The target is the damage-inducible protein DinB from an unclassified Acidobacteriota bacterium, and the binder is an 86-residue minibinder.

Target sequence: MTTEEAKLLCKIFVDTIQQETETTKKVMRAIPEDKKSYKPEAKSMSAHELAWHIATSEVWFLDSVLAGEFTMTEPPAAPPTISAIMSWYETNHRDRVNKVKALAADKLTKPVPLFGMMELPAVAYLNLLNLHSSHHRGQLSTYLRPMGSKVPAIYGGSADEPMQH

Starting binder: GRARRERRFRRLHRRILAELRRQGFEPSDDDIDFIRAAFRTVVDFALAGSSDDLSDSDEPTEEEIGADERMVAAVVALMKRNLYGV

Co-folded model of the target and the binder:
């Protein structure tokens, strides 16, 4: 991977992260606080757990890229409300994204072990972040209707109400 | 070539799914799509020499077998963390 390729990929992936953060916040905001314990089946994460999983996993990927290694620390305990999760997400995400945007190419191409079994360049983990968040955001969106939440087109579109643009 | 590379990709993707199921996880159809996309990223960015450059080899070396085993294990560990929190 060349330095030019790494810098271009970083720009593409970070631009996506920043755009998708607003969509993630819209989905989280639609979770009713009194229904946040909803889960579609016993083994699934609840809406509350899934919102926290998205937020903490994004920070984990960003920290791993910045550190050049995966941290194996457990995430902190989930805040008790979706509003508190969203505040934590906003605060902890923005600073790290700004730092990643500023990384030099040699940091982006640095080999980062994937669980000690193989290595990827640091920049690749930003694509994994985007794929992971897109997947779980879609999962969380499927919870909204069972929780009694309405997702009209004026909230930025949904599977229930296609975008009108 | 490209056909051999795609057969290897599909084989390893099936092994990833089989190993997750062996460990007691049951990926949904949407989870399977995510696993495939994540695995594609791992293959595309892997720093060890691409197995794609070995497409004209008739049989795998011990190093190639070991690399496939490590890749499956790494992706399984990543999926356990990212899908099931373990």
């Amino acid at each position: 991977m060349t330095t030019e390729e790494a810098k271009l990929l970083c720009k593409i992936f970070v631009d996506t992260i920043q755009q998708e953060t607003e969509t993630t916040k819209k989905v989280m905001r639609a979770i009713p606080e009194d229904k946040k314990s909803y889960k579609p089946e016993a083994k699934s994460m609840s809406a509350h757990e899934l919102a926290w999983h998205i937020a903490t996993s994004e920070v984990w990927f960003l920290d791993s890229v910045l550190a050049g290694e995966f941290t194996m620390t457990e995430p902190p305990a989930a805040p008790p409300t979706i509003s508190a999760i969203m505040s934590w997400y906003e605060t902890n995400h923005r600073d790290r994204v700004n730092k990643v945007k500023a990384l030099a190419a040699d940091k982006l191409t640095k080999p980062v072990p994937l669980f000690g079994m193989m290595e990827l360049p640091a920049v690749a983990y930003l694509n994994l972040l985007n794929l992971h968040s897109s997947h779980h955001r879609g999962q969380l969106s499927t919870y909204l209707r069972p929780m009694g939440s309405k997702v009209p087109a004026i909230y930025g579109g949904s599977a229930d109400e296609p975008m009108q643009h | 070539g490209r056909a051999r590379r795609e057969r290897r990709f599909r084989r390893l993707h099936r092994r990833i799914l089989a190993e997750l199921r062996r460990q007691g996880f049951e990926p949904s159809d949407d989870d399977i799509d995510f696993i495939r996309a994540a695995f594609r990223t791992v293959v595309d960015f892997a720093l060890a020499g691409s197995s794609d450059d070995l497409s004209d080899s008739d049989e795998p070396t011990e190093e190639e077998i070991g690399a496939d085993e490590r890749m499956v294990a790494a992706v399984v560990a990543l999926m356990k963390r990212n899908l099931y929190g373990v």

Every structure and every binding effect described here is a computer prediction, not a measurement, and any of them could be wrong.

## Step 1: A48E

We begin with the starting binder as the current lead. Ala48 sits in the loop after the binder's second helix and has no lasting contact with the target. The mutation swaps this tiny side chain for a longer, negatively charged one.

The complex is predicted to be about as stable as before, so the lead stays as it is. Glu48 only grazes the target's Met117 and Met118. A charge gains little from such greasy neighbors, which may be why nothing much changes.

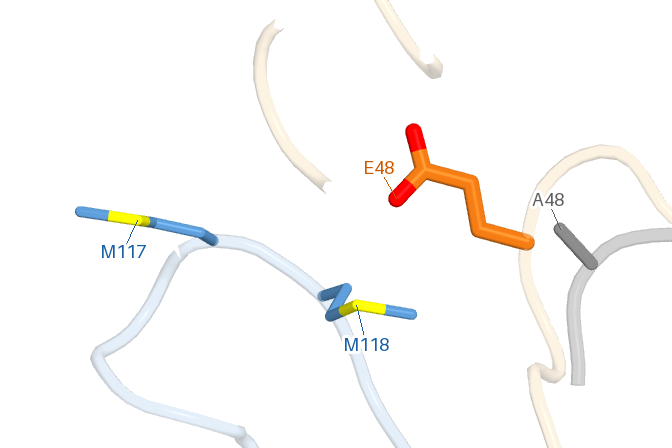
A48E, with the old side chain in gray, the new one in orange, and the target's Met117 and Met118 in blue. Throughout, dashed lines are the polar contacts of just the one model drawn; the text counts only contacts that most of the models share.

## Step 2: R81I

Now to the binder's fourth helix, where Arg81 lies against the target's Trp60. The mutation trades a long, charged side chain for a short, greasy one.

This is predicted to destabilize the complex strongly, and the mutation is dropped. Ile81 has no lasting contact with the target, and the binder's Leu47 also loses its contact with Glu119. Probably isoleucine is too short to replace arginine's reach to the tryptophan.

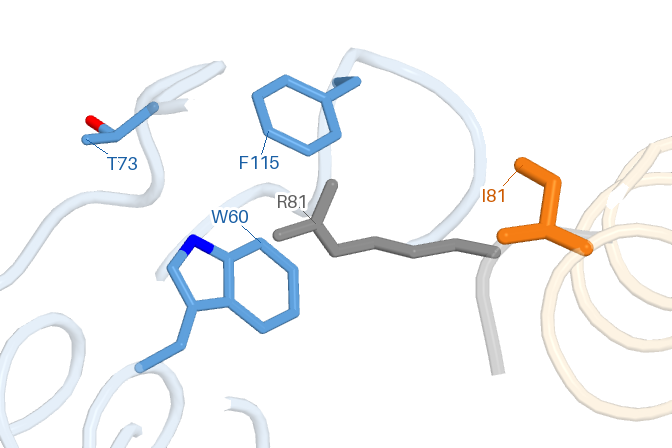
R81I, shown with the target's Trp60, Thr73 and Phe115.

## Step 3: A74I

One level along the same helix, Ala74 nestles against the target's Leu114, Met117 and Met118. The mutation keeps the position greasy but makes it much bulkier.

The mutant is expected to be a far weaker binder, so alanine stays. Ile74 merely brushes Phe115, and three neighbors lose target contacts: Met71 with Met118, Ala73 with Met117, and Ala77 with Phe115. New contacts form elsewhere, including two with Lys43, without making up for it. The likely reason is size: the helix seems to sit too close to the target for a larger side chain.

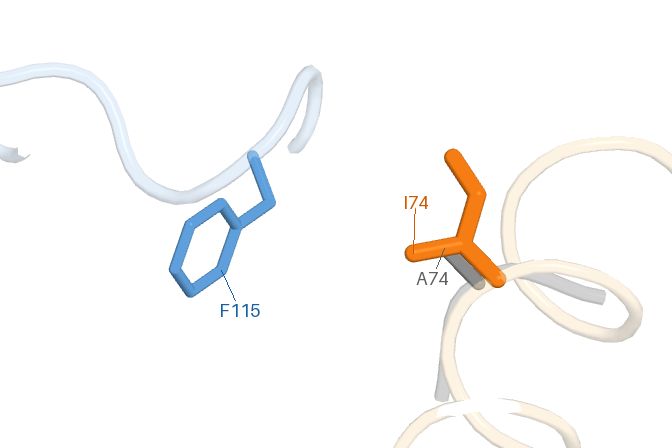
A74I, with the old binder laid onto the new pose and the target's Phe115 drawn.

## Step 4: F45L

Phe45, in the second helix, reaches into a greasy patch of the target: Met1, Leu9, Phe13, Pro121 and Ala124. Leucine is also greasy, but smaller and without a ring.

In this background, the mutation is predicted to destabilize the complex strongly, and it is not kept. The model gives no trustworthy placement for the mutant, so there are no new contacts to read. Lost bulk in the patch is a reasonable suspicion, no more.

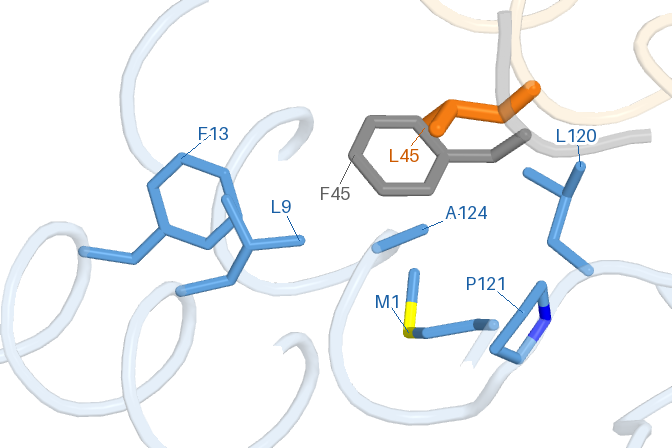
F45L, shown with the target's Met1, Leu9, Phe13, Leu120, Pro121 and Ala124.

## Step 5: A38E

Ala38 is also in the second helix, lightly touching the target's Leu128 and Leu131. The mutation puts a negative charge there.

A much weaker binder is expected, and the current lead is unchanged. Again the mutant cannot be placed reliably. A longer, charged side chain is probably a poor match for a tight spot beside two leucines.

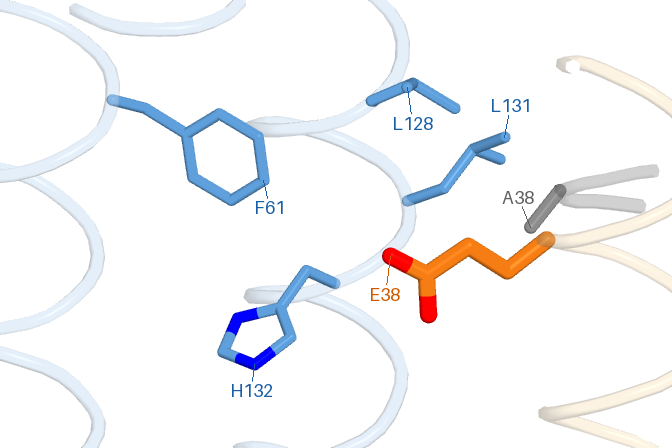
A38E, shown with the target's Phe61, Leu128, Leu131 and His132.

## Step 6: L83I

Leu83, in the fourth helix, makes only slight contact with the target's Met45, His135 and His136. Isoleucine has the same atoms in a different branching pattern, so this is about as gentle as a mutation gets.

Even so, it is predicted to destabilize the complex strongly, and leucine stays. No dependable pose emerges, and the slight contacts of Leu83 don't explain so large an effect. Side-chain shape may matter here, but that is a guess.

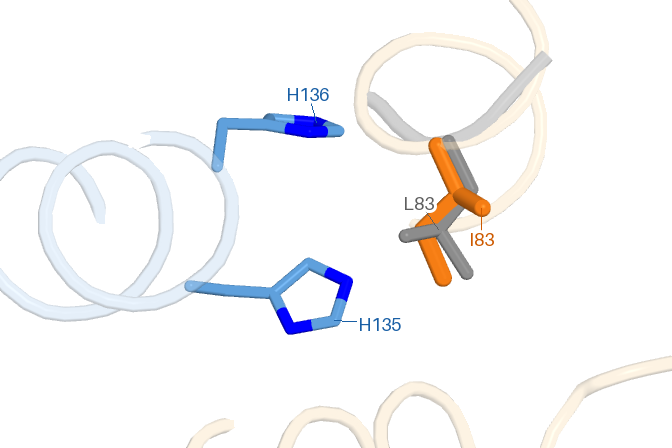
L83I, shown with the target's His135 and His136.

## Step 7: R10E

Arg10 lies in the binder's first helix, away from the target, with no lasting contact. The mutation reverses its charge.

The mutant is expected to be a stronger binder, and R10E joins the current lead. Glu10 doesn't touch the target either. Elsewhere, Leu78 gains Trp60, while Leu47 loses Pro111, Glu119 and Leu120. These contacts don't clearly explain the gain. One possibility lies within the binder: the first helix is crowded with arginines, and a negative charge may ease their repulsion.

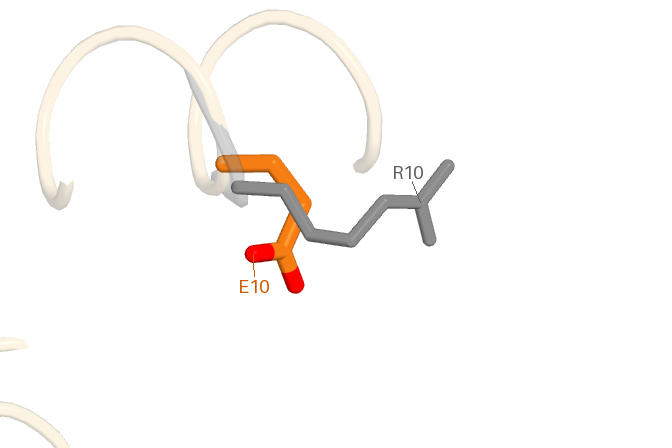
R10E, at a site with no target residue close enough to be drawn.

## Step 8: N82L

Asn82 is in the fourth helix. Its backbone hydrogen-bonds with the target's His53, His132 and His136, and its side chain rests against His132. The mutation replaces a polar side chain with a greasy one.

This is predicted to stabilize the complex, so the lead now carries both R10E and N82L. The backbone hydrogen bonds remain, as does the contact with His132, and Leu82 adds Phe61. Nearby in the second helix, Thr41 gains Ala124, and Phe45 trades Phe13 for Val123. A greasy side chain probably suits the space beside the phenylalanine better.

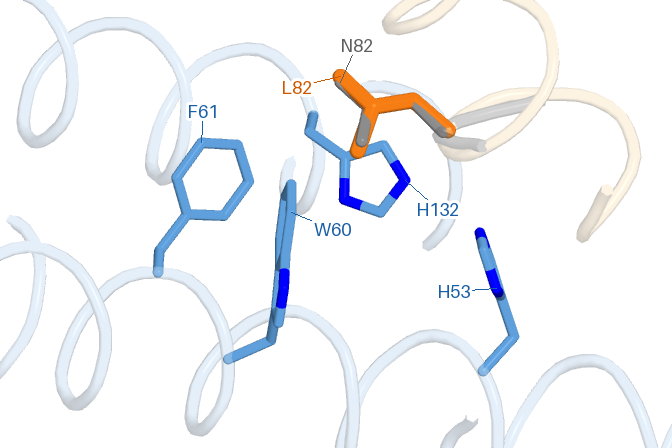
N82L, shown with the target's His53, Trp60, Phe61 and His132.

## Step 9: R70L

Arg70, near the start of the fourth helix, just reaches the target's Met117. The mutation removes its charge and leaves a greasy side chain.

No real change in stability is predicted, and the lead keeps its arginine. Leu70 touches Met117 as lightly as before. With so little contact either way, the position probably has little to offer.

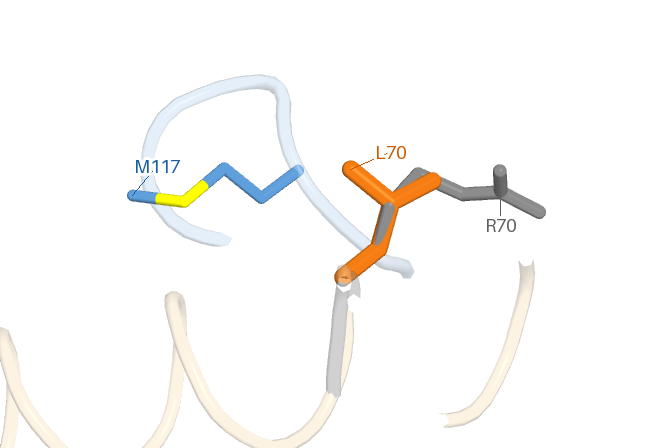
R70L, shown with the target's Met117.

## Step 10: R70K

Same position, same faint contact with Met117, but this time the positive charge is kept on a different side chain.

The mutant is expected to bind about as well as the lead, which stands. Lys70 also makes only light contact with Met117. Taken with the leucine result, this suggests that neither charge nor greasiness counts for much here.

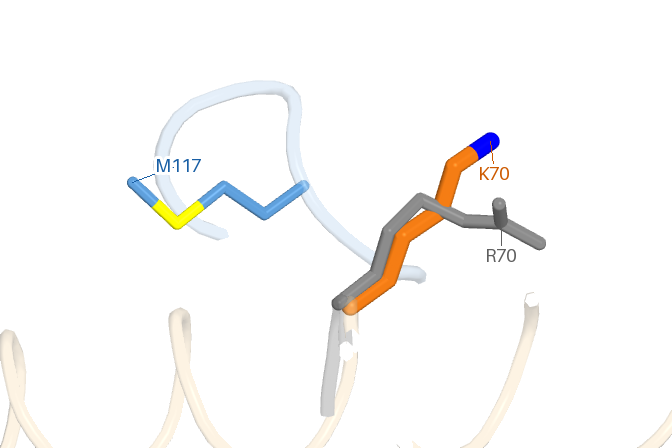
R70K, shown with the target's Met117.

## Step 11: F45K

Back to Phe45, which in the current lead touches Met1, Leu9, Pro121, Val123 and Ala124. The mutation places a positive charge in that greasy setting.

It is predicted to destabilize the complex strongly, and it is rejected. Lys45 keeps no lasting target contact. Ala37 loses Leu131, and Thr41 loses both Ala124 and its hydrogen bond to Asn127. Two gains, Met71 with Met117 and Leu83 with His135, don't compensate. A charged side chain is likely a poor replacement in such a greasy patch.

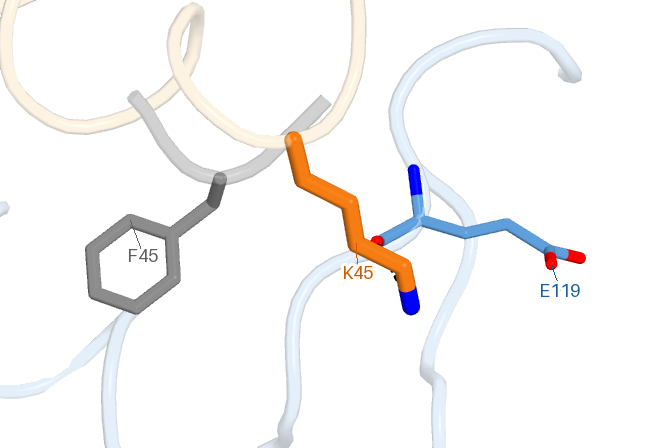
F45K, with the old binder laid onto the new pose and the target's Glu119 drawn.

## Step 12: D31Q

Asp31, near the start of the second helix, hydrogen-bonds with the target's His135. Glutamine is still polar, but longer and uncharged.

The predicted stability is essentially unchanged, so aspartate remains. Gln31 loses the hydrogen bond and only skims His135, while Leu83 picks up a contact with the same histidine. That hydrogen bond may contribute little overall, or the new contact may offset its loss.

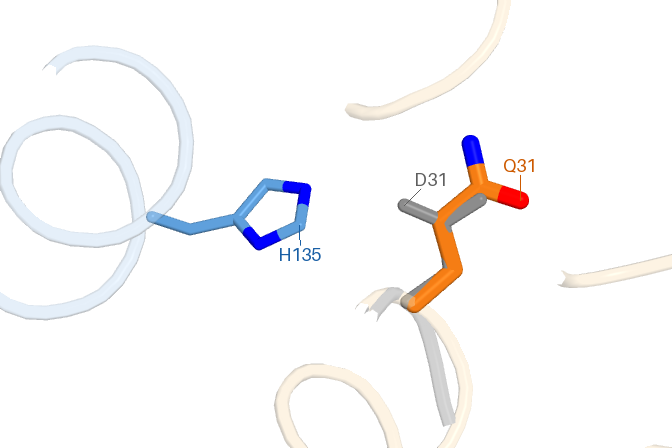
D31Q, shown with the target's His135.

## Step 13: F34Y

Phe34, one turn further along, lies against the target's Leu131, His132 and His135. Tyrosine keeps the ring and adds a hydroxyl group.

The mutant is expected to be neither a stronger nor a weaker binder to any notable degree, and the lead is kept. Tyr34 holds all three contacts, although Ala37 loses Leu131 and Thr41 loses Ala124. The preserved ring probably accounts for the tolerance.

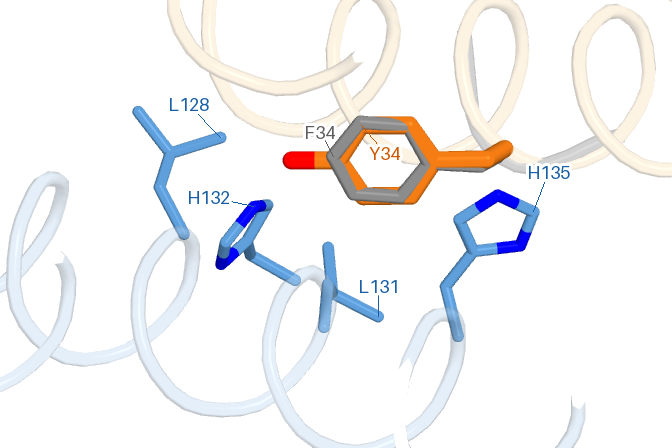
F34Y, shown with the target's Leu128, Leu131, His132 and His135.

## Step 14: F45L

We have seen this mutation before, but now it is made in a binder carrying R10E and N82L. Phe45 again starts from Met1, Leu9, Pro121, Val123 and Ala124.

This time the complex is predicted to be about equally stable, and phenylalanine stays in the lead. Leu45 retains only Ala124. The effect evidently depends on the background. Leucine may pass because it is still greasy, but the contacts don't show why the earlier penalty disappears.

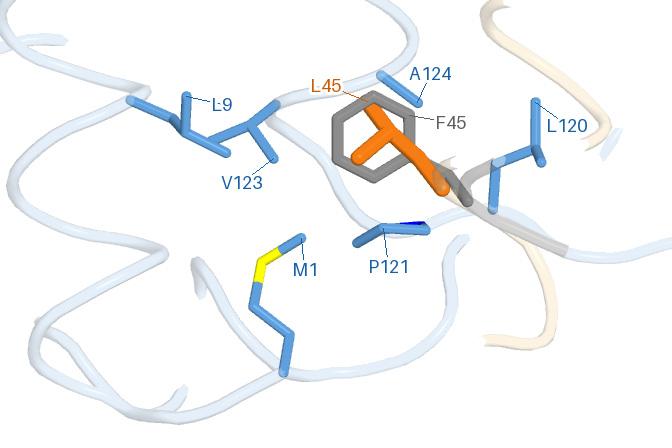
F45L in the current lead, shown with the target's Met1, Leu9, Leu120, Pro121, Val123 and Ala124.

## Step 15: A38K

Ala38 returns, still lightly touching Leu128 and Leu131. Glutamate has been tried here; lysine brings the opposite charge.

A far weaker binder is expected, so alanine remains. Lys38 does rest against Leu131, but the whole binder shifts. Phe34 and Ala37 lose Leu131, and Thr41 loses Ala124, while new contacts form with Met72 and Met117. Since both charges fare badly, the sign is probably not the issue; a long side chain seems to crowd this spot.

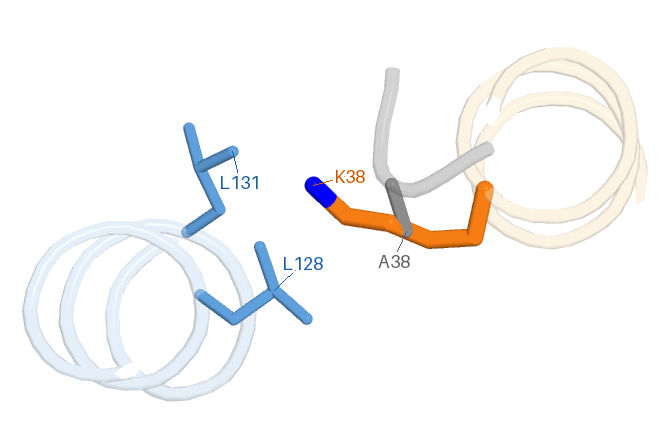
A38K, shown with the target's Leu128 and Leu131.

## Step 16: T41V

Thr41, in the second helix, touches Ala124, Asn127 and Leu128 and hydrogen-bonds with Asn127. Valine has a similar size and shape but cannot make that bond.

Little or no change in stability is predicted, and the lead stands. Val41 keeps all three neighbors and loses the hydrogen bond; Ala37 also loses Leu131. Similar size seems to be enough here.

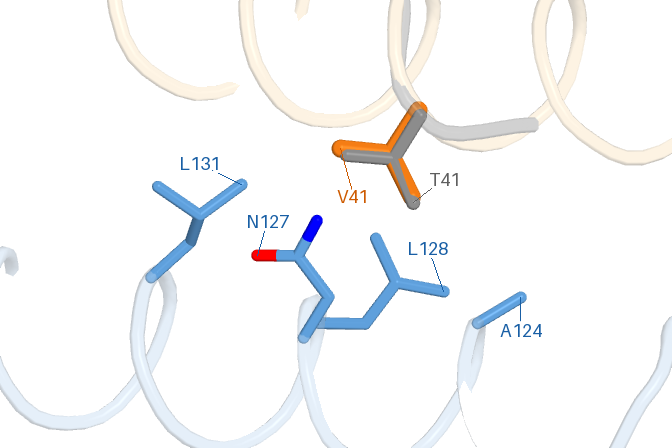
T41V, shown with the target's Ala124, Asn127, Leu128 and Leu131.

## Step 17: F34D

Phe34 again, with its contacts to Leu131, His132 and His135. Tyrosine kept the ring; aspartate removes it and adds a negative charge.

The mutation is predicted to destabilize the complex, and it is not carried forward. Asp34 keeps His135 but loses Leu131 and His132. Thr41 also loses Ala124, and Phe45 swaps Val123 for Phe13. The small, charged side chain probably cannot replace the ring's broad greasy surface.

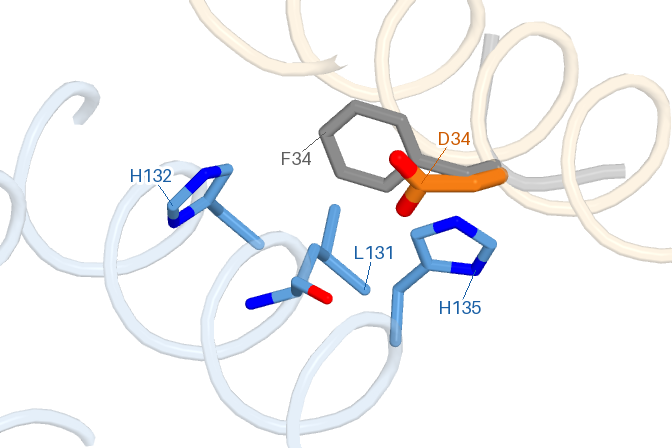
F34D, shown with the target's Leu131, His132 and His135.

## Step 18: A46S

Ala46, near the end of the second helix, lightly touches the target's Met118 and Leu120. Serine is barely larger, but polar.

The mutant is expected to bind about as well as the lead, so alanine is retained. Ser46 makes the same light contacts. Leu47 gains Pro111 and Pro121, while Thr41 loses Ala124 and Phe45 loses Val123. So small a change at the edge of the contact probably has little effect.

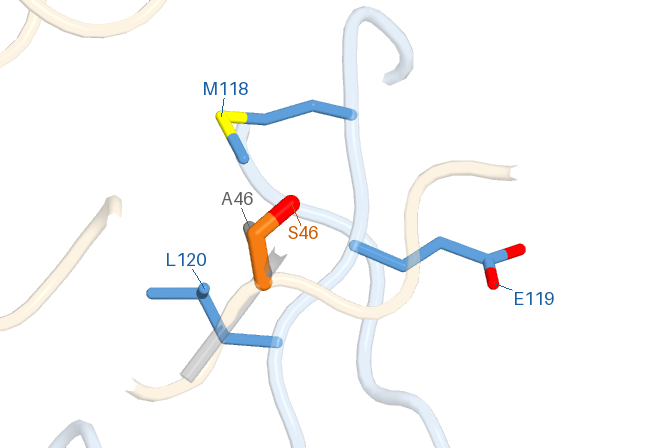
A46S, shown with the target's Met118, Glu119 and Leu120.

## Where we end up

The best design carries two mutations, R10E and N82L, and is predicted to form a far more stable complex than the starting binder.

Final binder: GRARRERRFERLHRRILAELRRQGFEPSDDDIDFIRAAFRTVVDFALAGSSDDLSDSDEPTEEEIGADERMVAAVVALMKRLLYGV

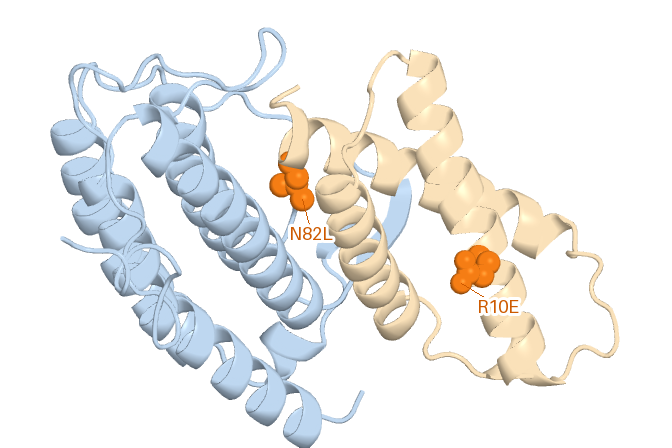
The whole final complex, with the target in pale blue, the binder in pale orange, and the mutated side chains, Glu10 and Leu82, as orange spheres.

## What this target wants from a binder

The predictions favor two binder helices, the second and the fourth, lying against a largely greasy surface with histidines along one side.

In the second helix, position 34 wants an aromatic ring against Leu131, His132 and His135; phenylalanine and tyrosine both serve, and aspartate does not. Position 45 wants a greasy side chain. Phenylalanine is the safer choice, since leucine's result depends on the background, and lysine should be avoided. Position 38 favors alanine over either long, charged side chain tried. Position 41 accepts threonine or valine.

In the fourth helix, position 74 favors small alanine over bulky isoleucine. Position 81 favors arginine, which in the final model lies against Trp60 and hydrogen-bonds with the backbone of Thr73. Position 82 favors leucine beside Phe61 and His132. Position 83 favors leucine over isoleucine, for reasons that remain unclear.

Positions 31, 46, 48 and 70 tolerate the changes tried, so they promise less. Finally, R10E is a reminder to look beyond the interface: a residue that never touches the target can still alter predicted binding.